The target is a STAS domain-containing protein from Lactobacillales.

Target sequence: MLLSIFVFIAKVSKLKFNKANETIYISGQLFFASANSLIEYFEKQDPQENIMIDLSHVHIWDESGIDALFATLNILDTKYHSYKIVGLQTTNMKLKAKIDSINSL

Starting minibinder sequence: NLDAARKAEIVLGLMLFGQSLVDRAADSDDDDLLERALSIQIDLTDVALDIVDSIDDDGLDEEKRVAKRFLRSVRRVVEDDRDYVRELKRERAQ

The predicted pose of the binder on its target:
């Protein structure tokens, strides 16, 4: 069945990444179908001293999306001397607290 | 199956509508409005689950399971967020 819920999920699954002026702008829907692309993007980045990650246009839908963002933060901890996360709209308090801690360093 | 495709489009529309309500409420800095928006998102997710259940096509059993797992996961996230907003409101009322 080619016309299915999978077709609609695939249409909305792609995250977009745009790197400019030491800022990575990310946009799209973060959920089970896109979670791996977020992780894979940062696994492929070369280490830098400082980076800013702008999540203003990311929506986190599900637990897999939240988990992927935490996994990404762990990758960033190992790759960058310092980094900041800006623009994220989330009411997940553990994630908020982690991001606030990162940004205060 | 056209019936399944139409139902999937309705589900997507409900979830995107709920997302837009929550986003606008979060931007307002109004905790009462945000709690109401999160409650509506939970209700829309429950409607979406019912719509997925209503898809009558034996060839789509796996797709229905994936969709329901996703929607249940969304529901848990939104419910946890609403619980946090309720806790903030209680603390401010003290």
């Amino acid at each position: 069945m080619l016309l299915s819920i999978f077709v609609f999920i695939a249409k909305v699954s792609k995250l977009k990444f745009n790197k400019a002026n030491e800022t990575i702008y990310i946009s799209g829907q973060l959920f089970f179908a896109s979670a791996n692309s977020l992780i894979e993007y940062f696994e492929k980045q070369d280490p830098q001293e400082n980076i800013m990650i702008d999540l203003s246009h990311v929506h986190i839908w599900d637990e897999s999306g939240i988990d992927a963002l935490f996994a990404t933060l762990n990758i960033l901890d190992t790759k960058y001397h310092s980094y900041k996360i800006v623009g994220l709209q989330t009411t997940n308090m553990k994630l908020k607290a982690k991001i606030d801690s990162i940004n205060s360093l | 199956n056209l019936d399944a495709a139409r139902k999937a489009e309705i589900v997507l529309g409900l979830m995107l509508f709920g997302q837009s309500l929550v986003d606008r409420a979060a931007d307002s800095d109004d905790d009462d409005l945000l709690e109401r928006a999160l409650s509506i998102q939970i209700d829309l997710t429950d409607v979406a689950l019912d719509i997925v259940d209503s898809i009558d096509d034996d060839g789509l059993d796996e797709e229905k399971r994936v969709a329901k797992r996703f929607l249940r996961s969304v529901r848990r996230v939104v419910e946890d967020d609403r619980d946090y907003v309720r806790e903030l409101k209680r603390e401010r009322a003290q």

All structures and binding outcomes here are computed predictions, and none has been checked by experiment.

Trial 1 makes the substitution V74N, and the variant is predicted to bind far worse than the starting design, so it is dropped. V74, on helix 3 of the binder, rests against the target's W61. With asparagine there, the binder has no reliable placement on the target. The likely reason is that the broad ring of a tryptophan suits a nonpolar neighbour, whereas an amide must shed water to sit beside it.

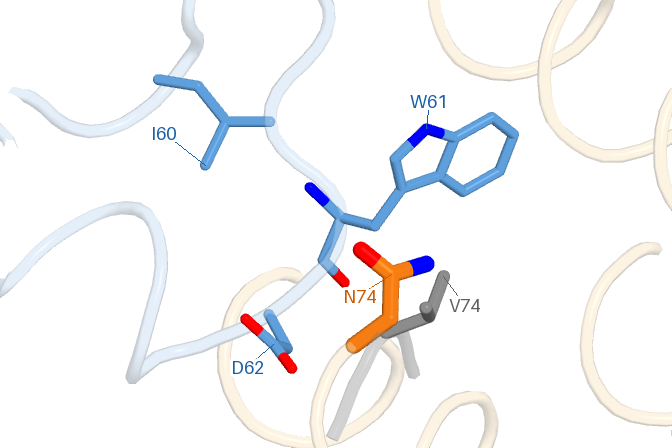
Binder substitution V74N near target I60, W61 and D62, with the old side chain in gray, the new one in orange and target residues in blue. The close-ups each come from a single predicted structure, whose polar contacts are dashed; the text counts only contacts that most of the models share.

Trial 2 tests L16V, and predicted affinity falls relative to the starting design. L16, on binder helix 1, also lies against target W61, which the shorter valine only grazes. Elsewhere, binder Q19 loses its hydrogen bond to target H59, while binder A5 gains a contact with target M1. Position 16 appears to need more reach than valine offers, and the leucine stays.

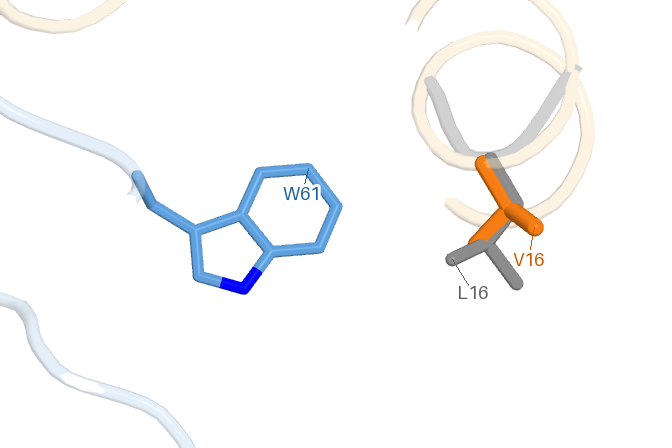
Binder substitution L16V beside target W61, with the old binder laid onto the new pose.

In trial 3, incorporating E9R and V77T is predicted to reduce affinity sharply. Binder E9, on helix 1, has no consistent partner on the target, while V77, on helix 3, sits against target D62, E63 and I66. The variant yields no dependable bound structure and is set aside. Threonine is shaped like valine but trades a methyl for a hydroxyl, which may be unwelcome beside target I66. The charge reversal at position 9 could also contribute.

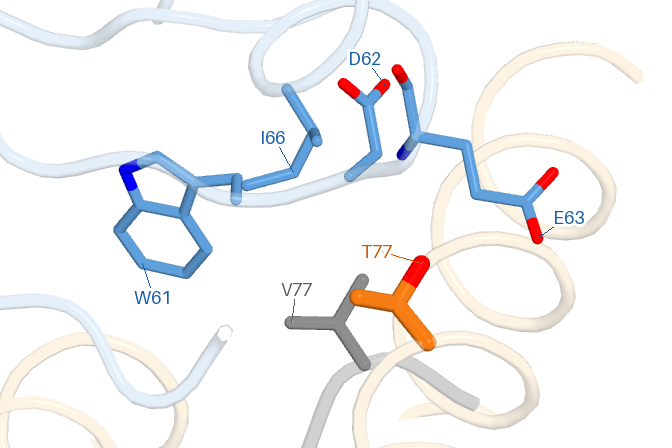
Binder substitution V77T with target W61, D62, E63 and I66.

Trial 4 pairs Q19T with E63H, and this variant is dropped because it is predicted to bind worse. Binder Q19, on helix 1, hydrogen-bonds to target H59 and lies against both H59 and W61. The binder's E63, on helix 3, touches target F6 (the target has an E63 of its own). How the variant docks is uncertain. Threonine may be too short to reach H59, but its effect cannot be separated from that of the new histidine.

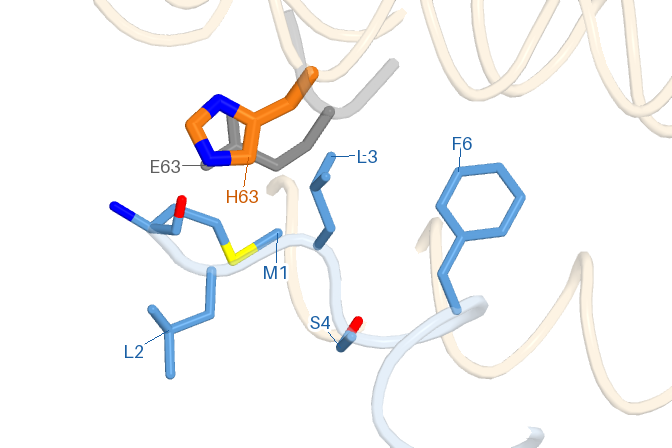
Binder substitution E63H with target M1, L2, L3, S4 and F6.

For the M15W variant of trial 5, predicted affinity falls far below that of the starting design. Binder M15, on helix 1, is another neighbour of target W61, and replacing it leaves no clear binding arrangement. Methionine is slender and can bend around a ring, so a plausible reading is that a large, rigid side chain does not fit the same space. M15 is retained.

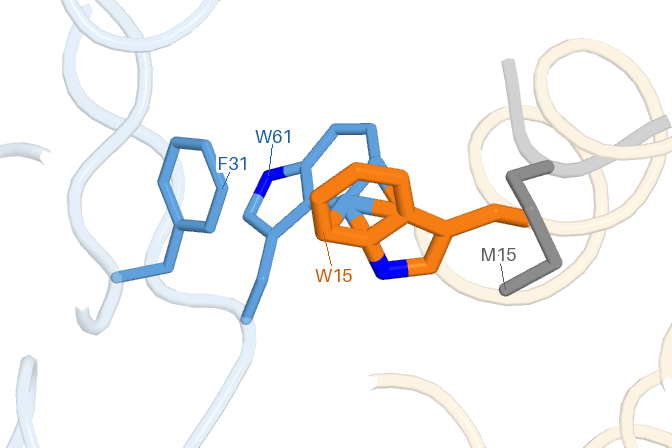
Binder substitution M15W near target F31 and W61.

In trial 6, introducing Q19M and V66F is expected to weaken binding greatly. Methionine at binder position 19 lacks the amide that hydrogen-bonds to target H59. Binder V66, on helix 3, nestles against target F6 and F32, where a phenylalanine might be crowded. Either change could explain why the variant cannot be placed with confidence, and neither is kept.

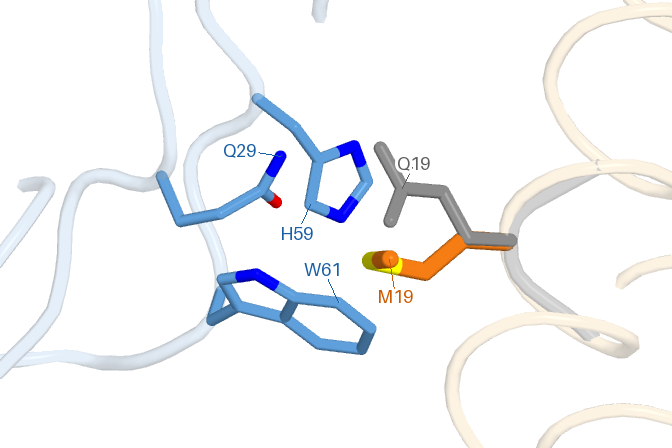
Binder substitution Q19M with target Q29, H59 and W61, the variant laid onto the earlier design's pose.

Trial 7 makes the binder substitution E63D, and the variant is a keeper, predicted to bind better than the starting design. The glutamate leans on target F6, whereas the aspartate only brushes target M1, L2, L3 and S4. The charge is unchanged and the side chain is one carbon shorter. These faint contacts do not by themselves explain the gain. The E63D variant becomes the best design so far.

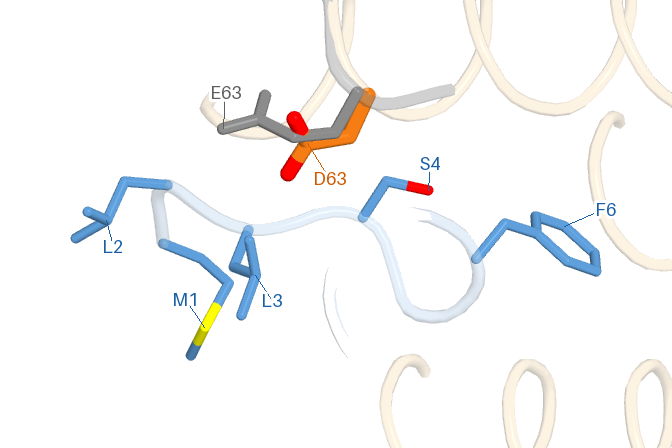
Binder substitution E63D with target M1, L2, L3, S4 and F6.

Trial 8 combines F70T and D81E, both on binder helix 3, and modelled affinity falls steeply relative to the best design so far. F70 sits among target F6, F31, F32, W61 and D62, a largely aromatic patch. D81 hydrogen-bonds to target T91 and to the backbone of N92. The variant has no trustworthy docked structure and is discarded. Threonine probably cannot cover the surface that a phenyl ring does, though lengthening the acid at position 81 may also misalign its hydrogen bonds.

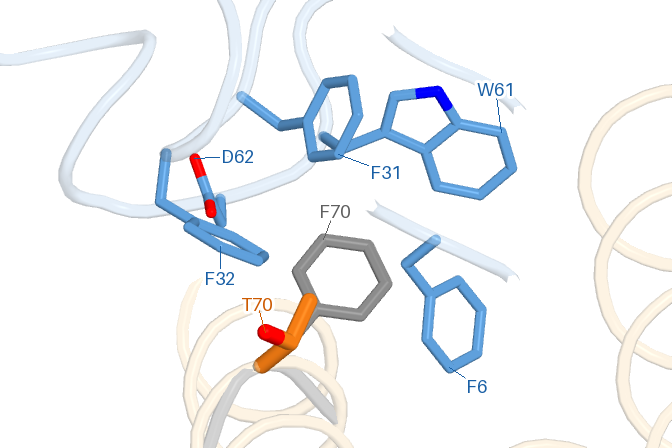
Binder substitution F70T with target F6, F31, F32, W61 and D62, the variant laid onto the earlier design's pose.

In trial 9, incorporating V74A is predicted to reduce affinity by a wide margin. The binder's valine touches target W61, and with alanine the complex is no longer well defined. Alanine is nonpolar, so added polarity cannot account for both this result and that of V74N. Together they suggest that the position needs enough hydrophobic bulk to meet the tryptophan. V74 stays.

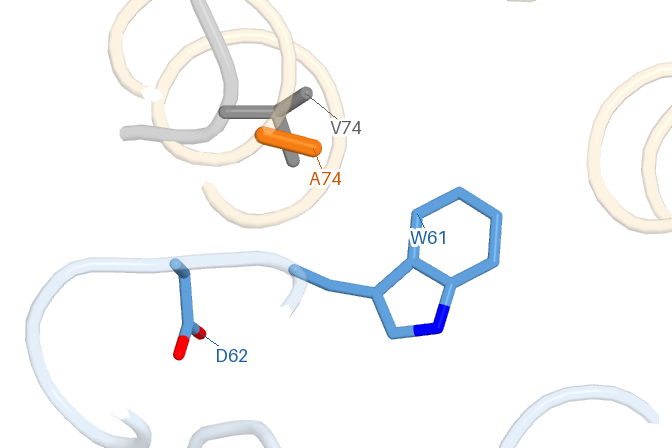
Binder substitution V74A beside target W61 and D62.

Trial 10 tests S73A, which is predicted to bind far worse and is dropped. Binder S73, on helix 3, lies against target E63 and hydrogen-bonds to both its side chain and its backbone. The alanine variant finds no convincing position on the target. Since the substitution removes only a hydroxyl, those hydrogen bonds probably help to hold the helix in register.

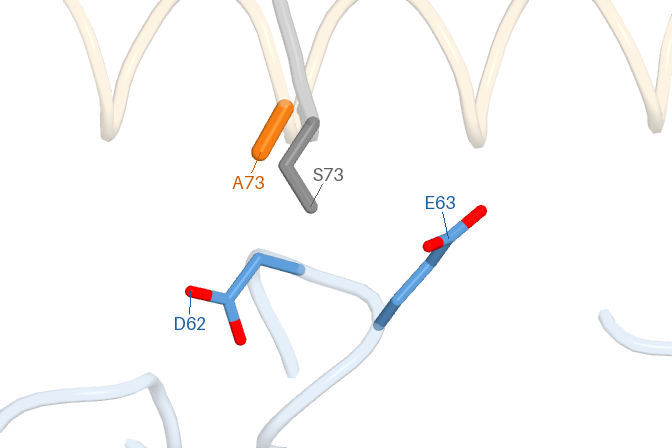
Binder substitution S73A beside target D62 and E63.

With M15Y and D81S together in trial 11, computed affinity falls far below that of the best design so far. The binder's flexible M15, next to target W61, gives way to a rigid ring, as it does in M15W. Serine at position 81 is shorter than the aspartate that bonds to target T91 and N92, and it carries no charge. No reliable complex emerges, and the loss could come from either substitution or both. Neither is carried forward.

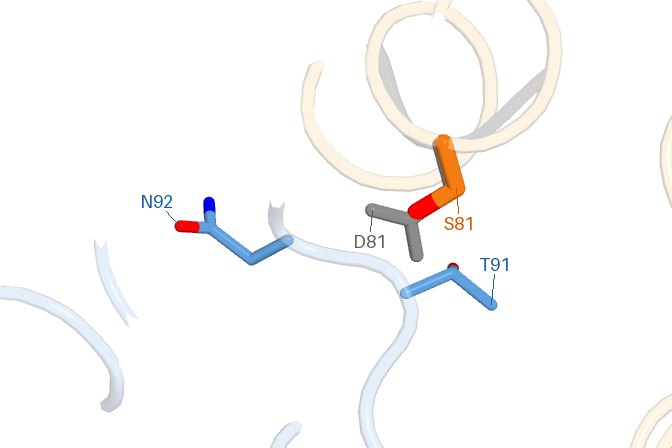
Binder substitution D81S with target T91 and N92, the variant laid onto the earlier design's pose.

In trial 12, incorporating Q19R is predicted to boost affinity. Like the glutamine, the binder's new arginine lies along target H59 and W61, but its hydrogen bond goes to the backbone of target I60 instead of to H59. Binder D81 meanwhile loses its bond to the backbone of target N92. Arginine seems to suit the site because its long stem can cover the rings while its tip donates a hydrogen bond to a main-chain carbonyl. The best design so far now carries Q19R and E63D.

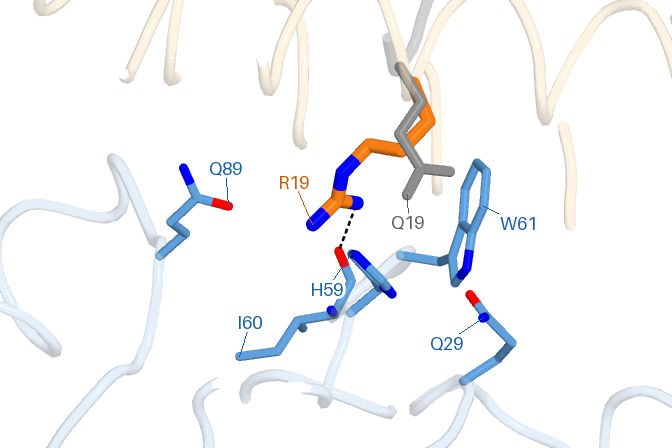
Binder substitution Q19R with target Q29, H59, I60, W61 and Q89.

Trial 13 tries V74N on this updated design, and the variant is dropped, with much weaker predicted binding. As in trial 1, replacing the binder valine that touches target W61 leaves the docking unresolved. The gains at positions 19 and 63 apparently do not make this hydrophobic contact dispensable.

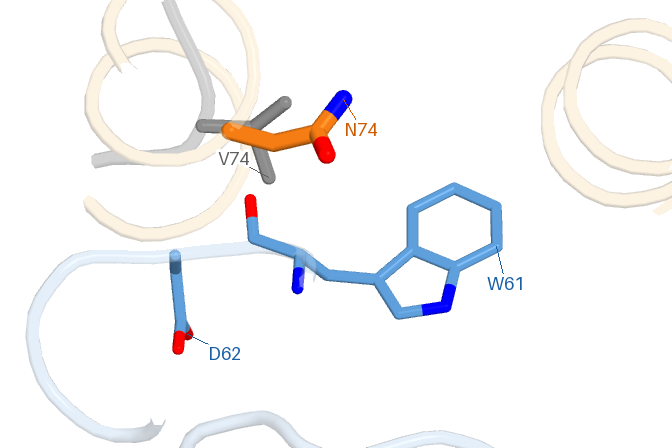
Binder substitution V74N beside target W61 and D62.

For the A5G variant of trial 14, predicted affinity stays about level with the best design so far. Position 5, early in binder helix 1, makes no lasting contact with the target as either alanine or glycine, which probably explains the indifference. Binder V74 picks up a contact with target D62, with no clear benefit. A5G is not carried forward.

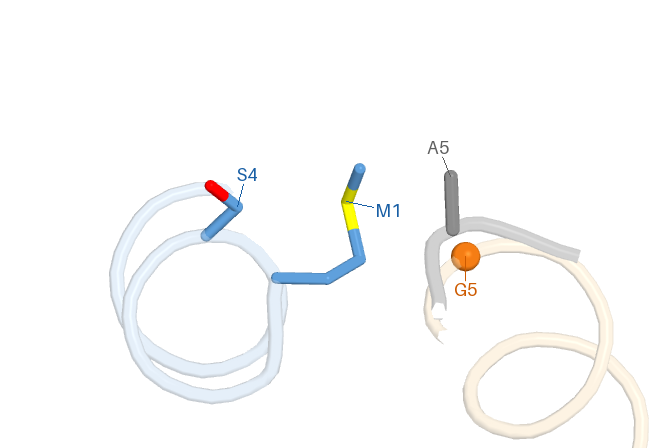
Binder substitution A5G with target M1 and S4.

In trial 15, incorporating A8P and L16F, both on binder helix 1, is expected to raise affinity. A8 only skims target S4 and I5, whereas P8 presses against S4 and F6 and forms a hydrogen bond from its backbone to that of I5. Proline has no amide hydrogen, so its carbonyl must be the acceptor. F16 keeps the leucine's contact with target W61 and extends to F8 and Q29, which fits the need for reach suggested by L16V.

Other binder residues join in, with V11 and L12 meeting target I5 and A67 meeting target F6. Proline often disrupts helices, yet here it appears to be accommodated as the binder engages more of the target's hydrophobic N-terminal stretch. Neither substitution is tested alone, so the credit belongs to the pair, and both enter the best design so far.

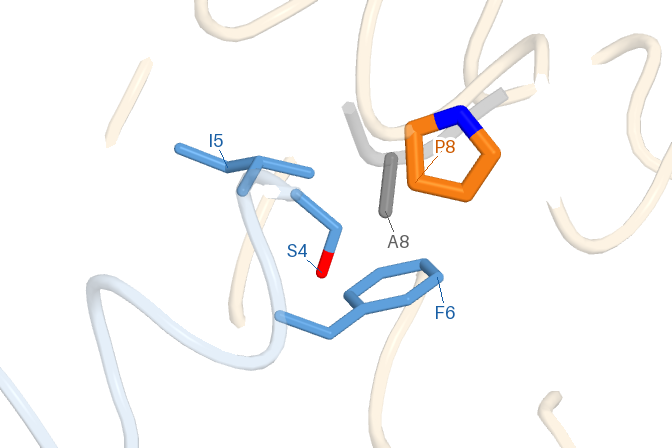
Binder substitution A8P with target S4, I5 and F6.

Trial 16 pairs R19E with I55E, and the variant is dropped, as it is predicted to bind far worse. Binder R19 lies against target H59 and W61 and bonds to the backbone of I60, while I55, in a binder loop, touches target F6. With the two glutamates, no credible bound arrangement remains. Glutamate cannot donate arginine's hydrogen bond, and at position 55 it would put a charge beside a nonpolar ring. Either mismatch may be responsible.

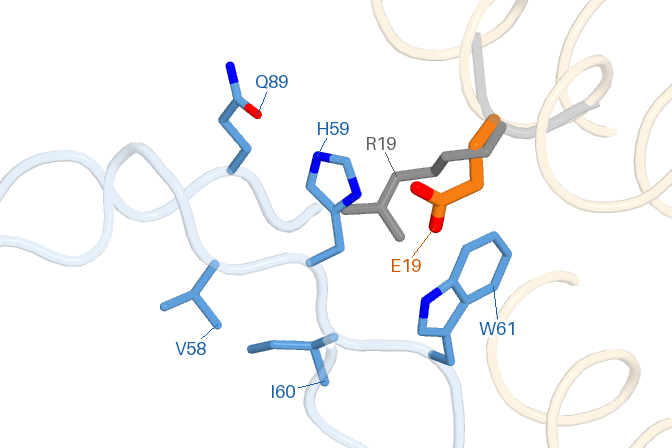
Binder substitution R19E with target V58, H59, I60, W61 and Q89, the variant laid onto the earlier design's pose.

The best design overall is the one from trial 15, carrying A8P, L16F, Q19R and E63D. It is predicted to bind far better than the starting design, and its interface is modelled with confidence.

Final sequence: NLDAARKPEIVLGLMFFGRSLVDRAADSDDDDLLERALSIQIDLTDVALDIVDSIDDDGLDEDKRVAKRFLRSVRRVVEDDRDYVRELKRERAQ

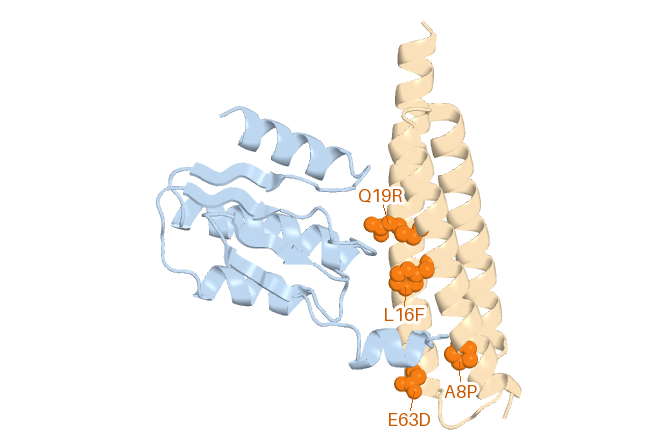
The whole final complex, with the target in pale blue, the binder in pale orange and the side chains that differ from the start as orange spheres.

The predictions favor a binder that surrounds target W61 and its aromatic neighbours with well-fitted nonpolar side chains. In this design they are a flexible M15, a far-reaching F16, a compact V74 and the ring of F70, which also meets target I5, F8, F31 and F32. Size seems to matter in both directions, since predicted binding suffers when position 16 shrinks to valine, position 74 shrinks to alanine or position 15 grows to tryptophan.

They also favor covering the target's N-terminal stretch, especially I5 and F6, here with binder P8, V11, L12, I55 and A67, and they prefer aspartate to glutamate at binder position 63. Polar groups are favored where they have definite partners: binder R19 with the backbone of target I60, and the hydroxyl of binder S73 with target E63. The model also shows binder R76 in a salt bridge with target E63, D81 bonded to target T91 and Y84 against target M93, though no trial isolates their contributions.

Along with those changes in size, the predictions argue most clearly against asparagine at binder position 74 and against removing the hydroxyl at 73. More tentatively, because the evidence comes from paired substitutions, they discourage losing the ring at 70, enlarging V66, making I55 or V77 polar, replacing D81, and putting threonine, methionine or glutamate at 19.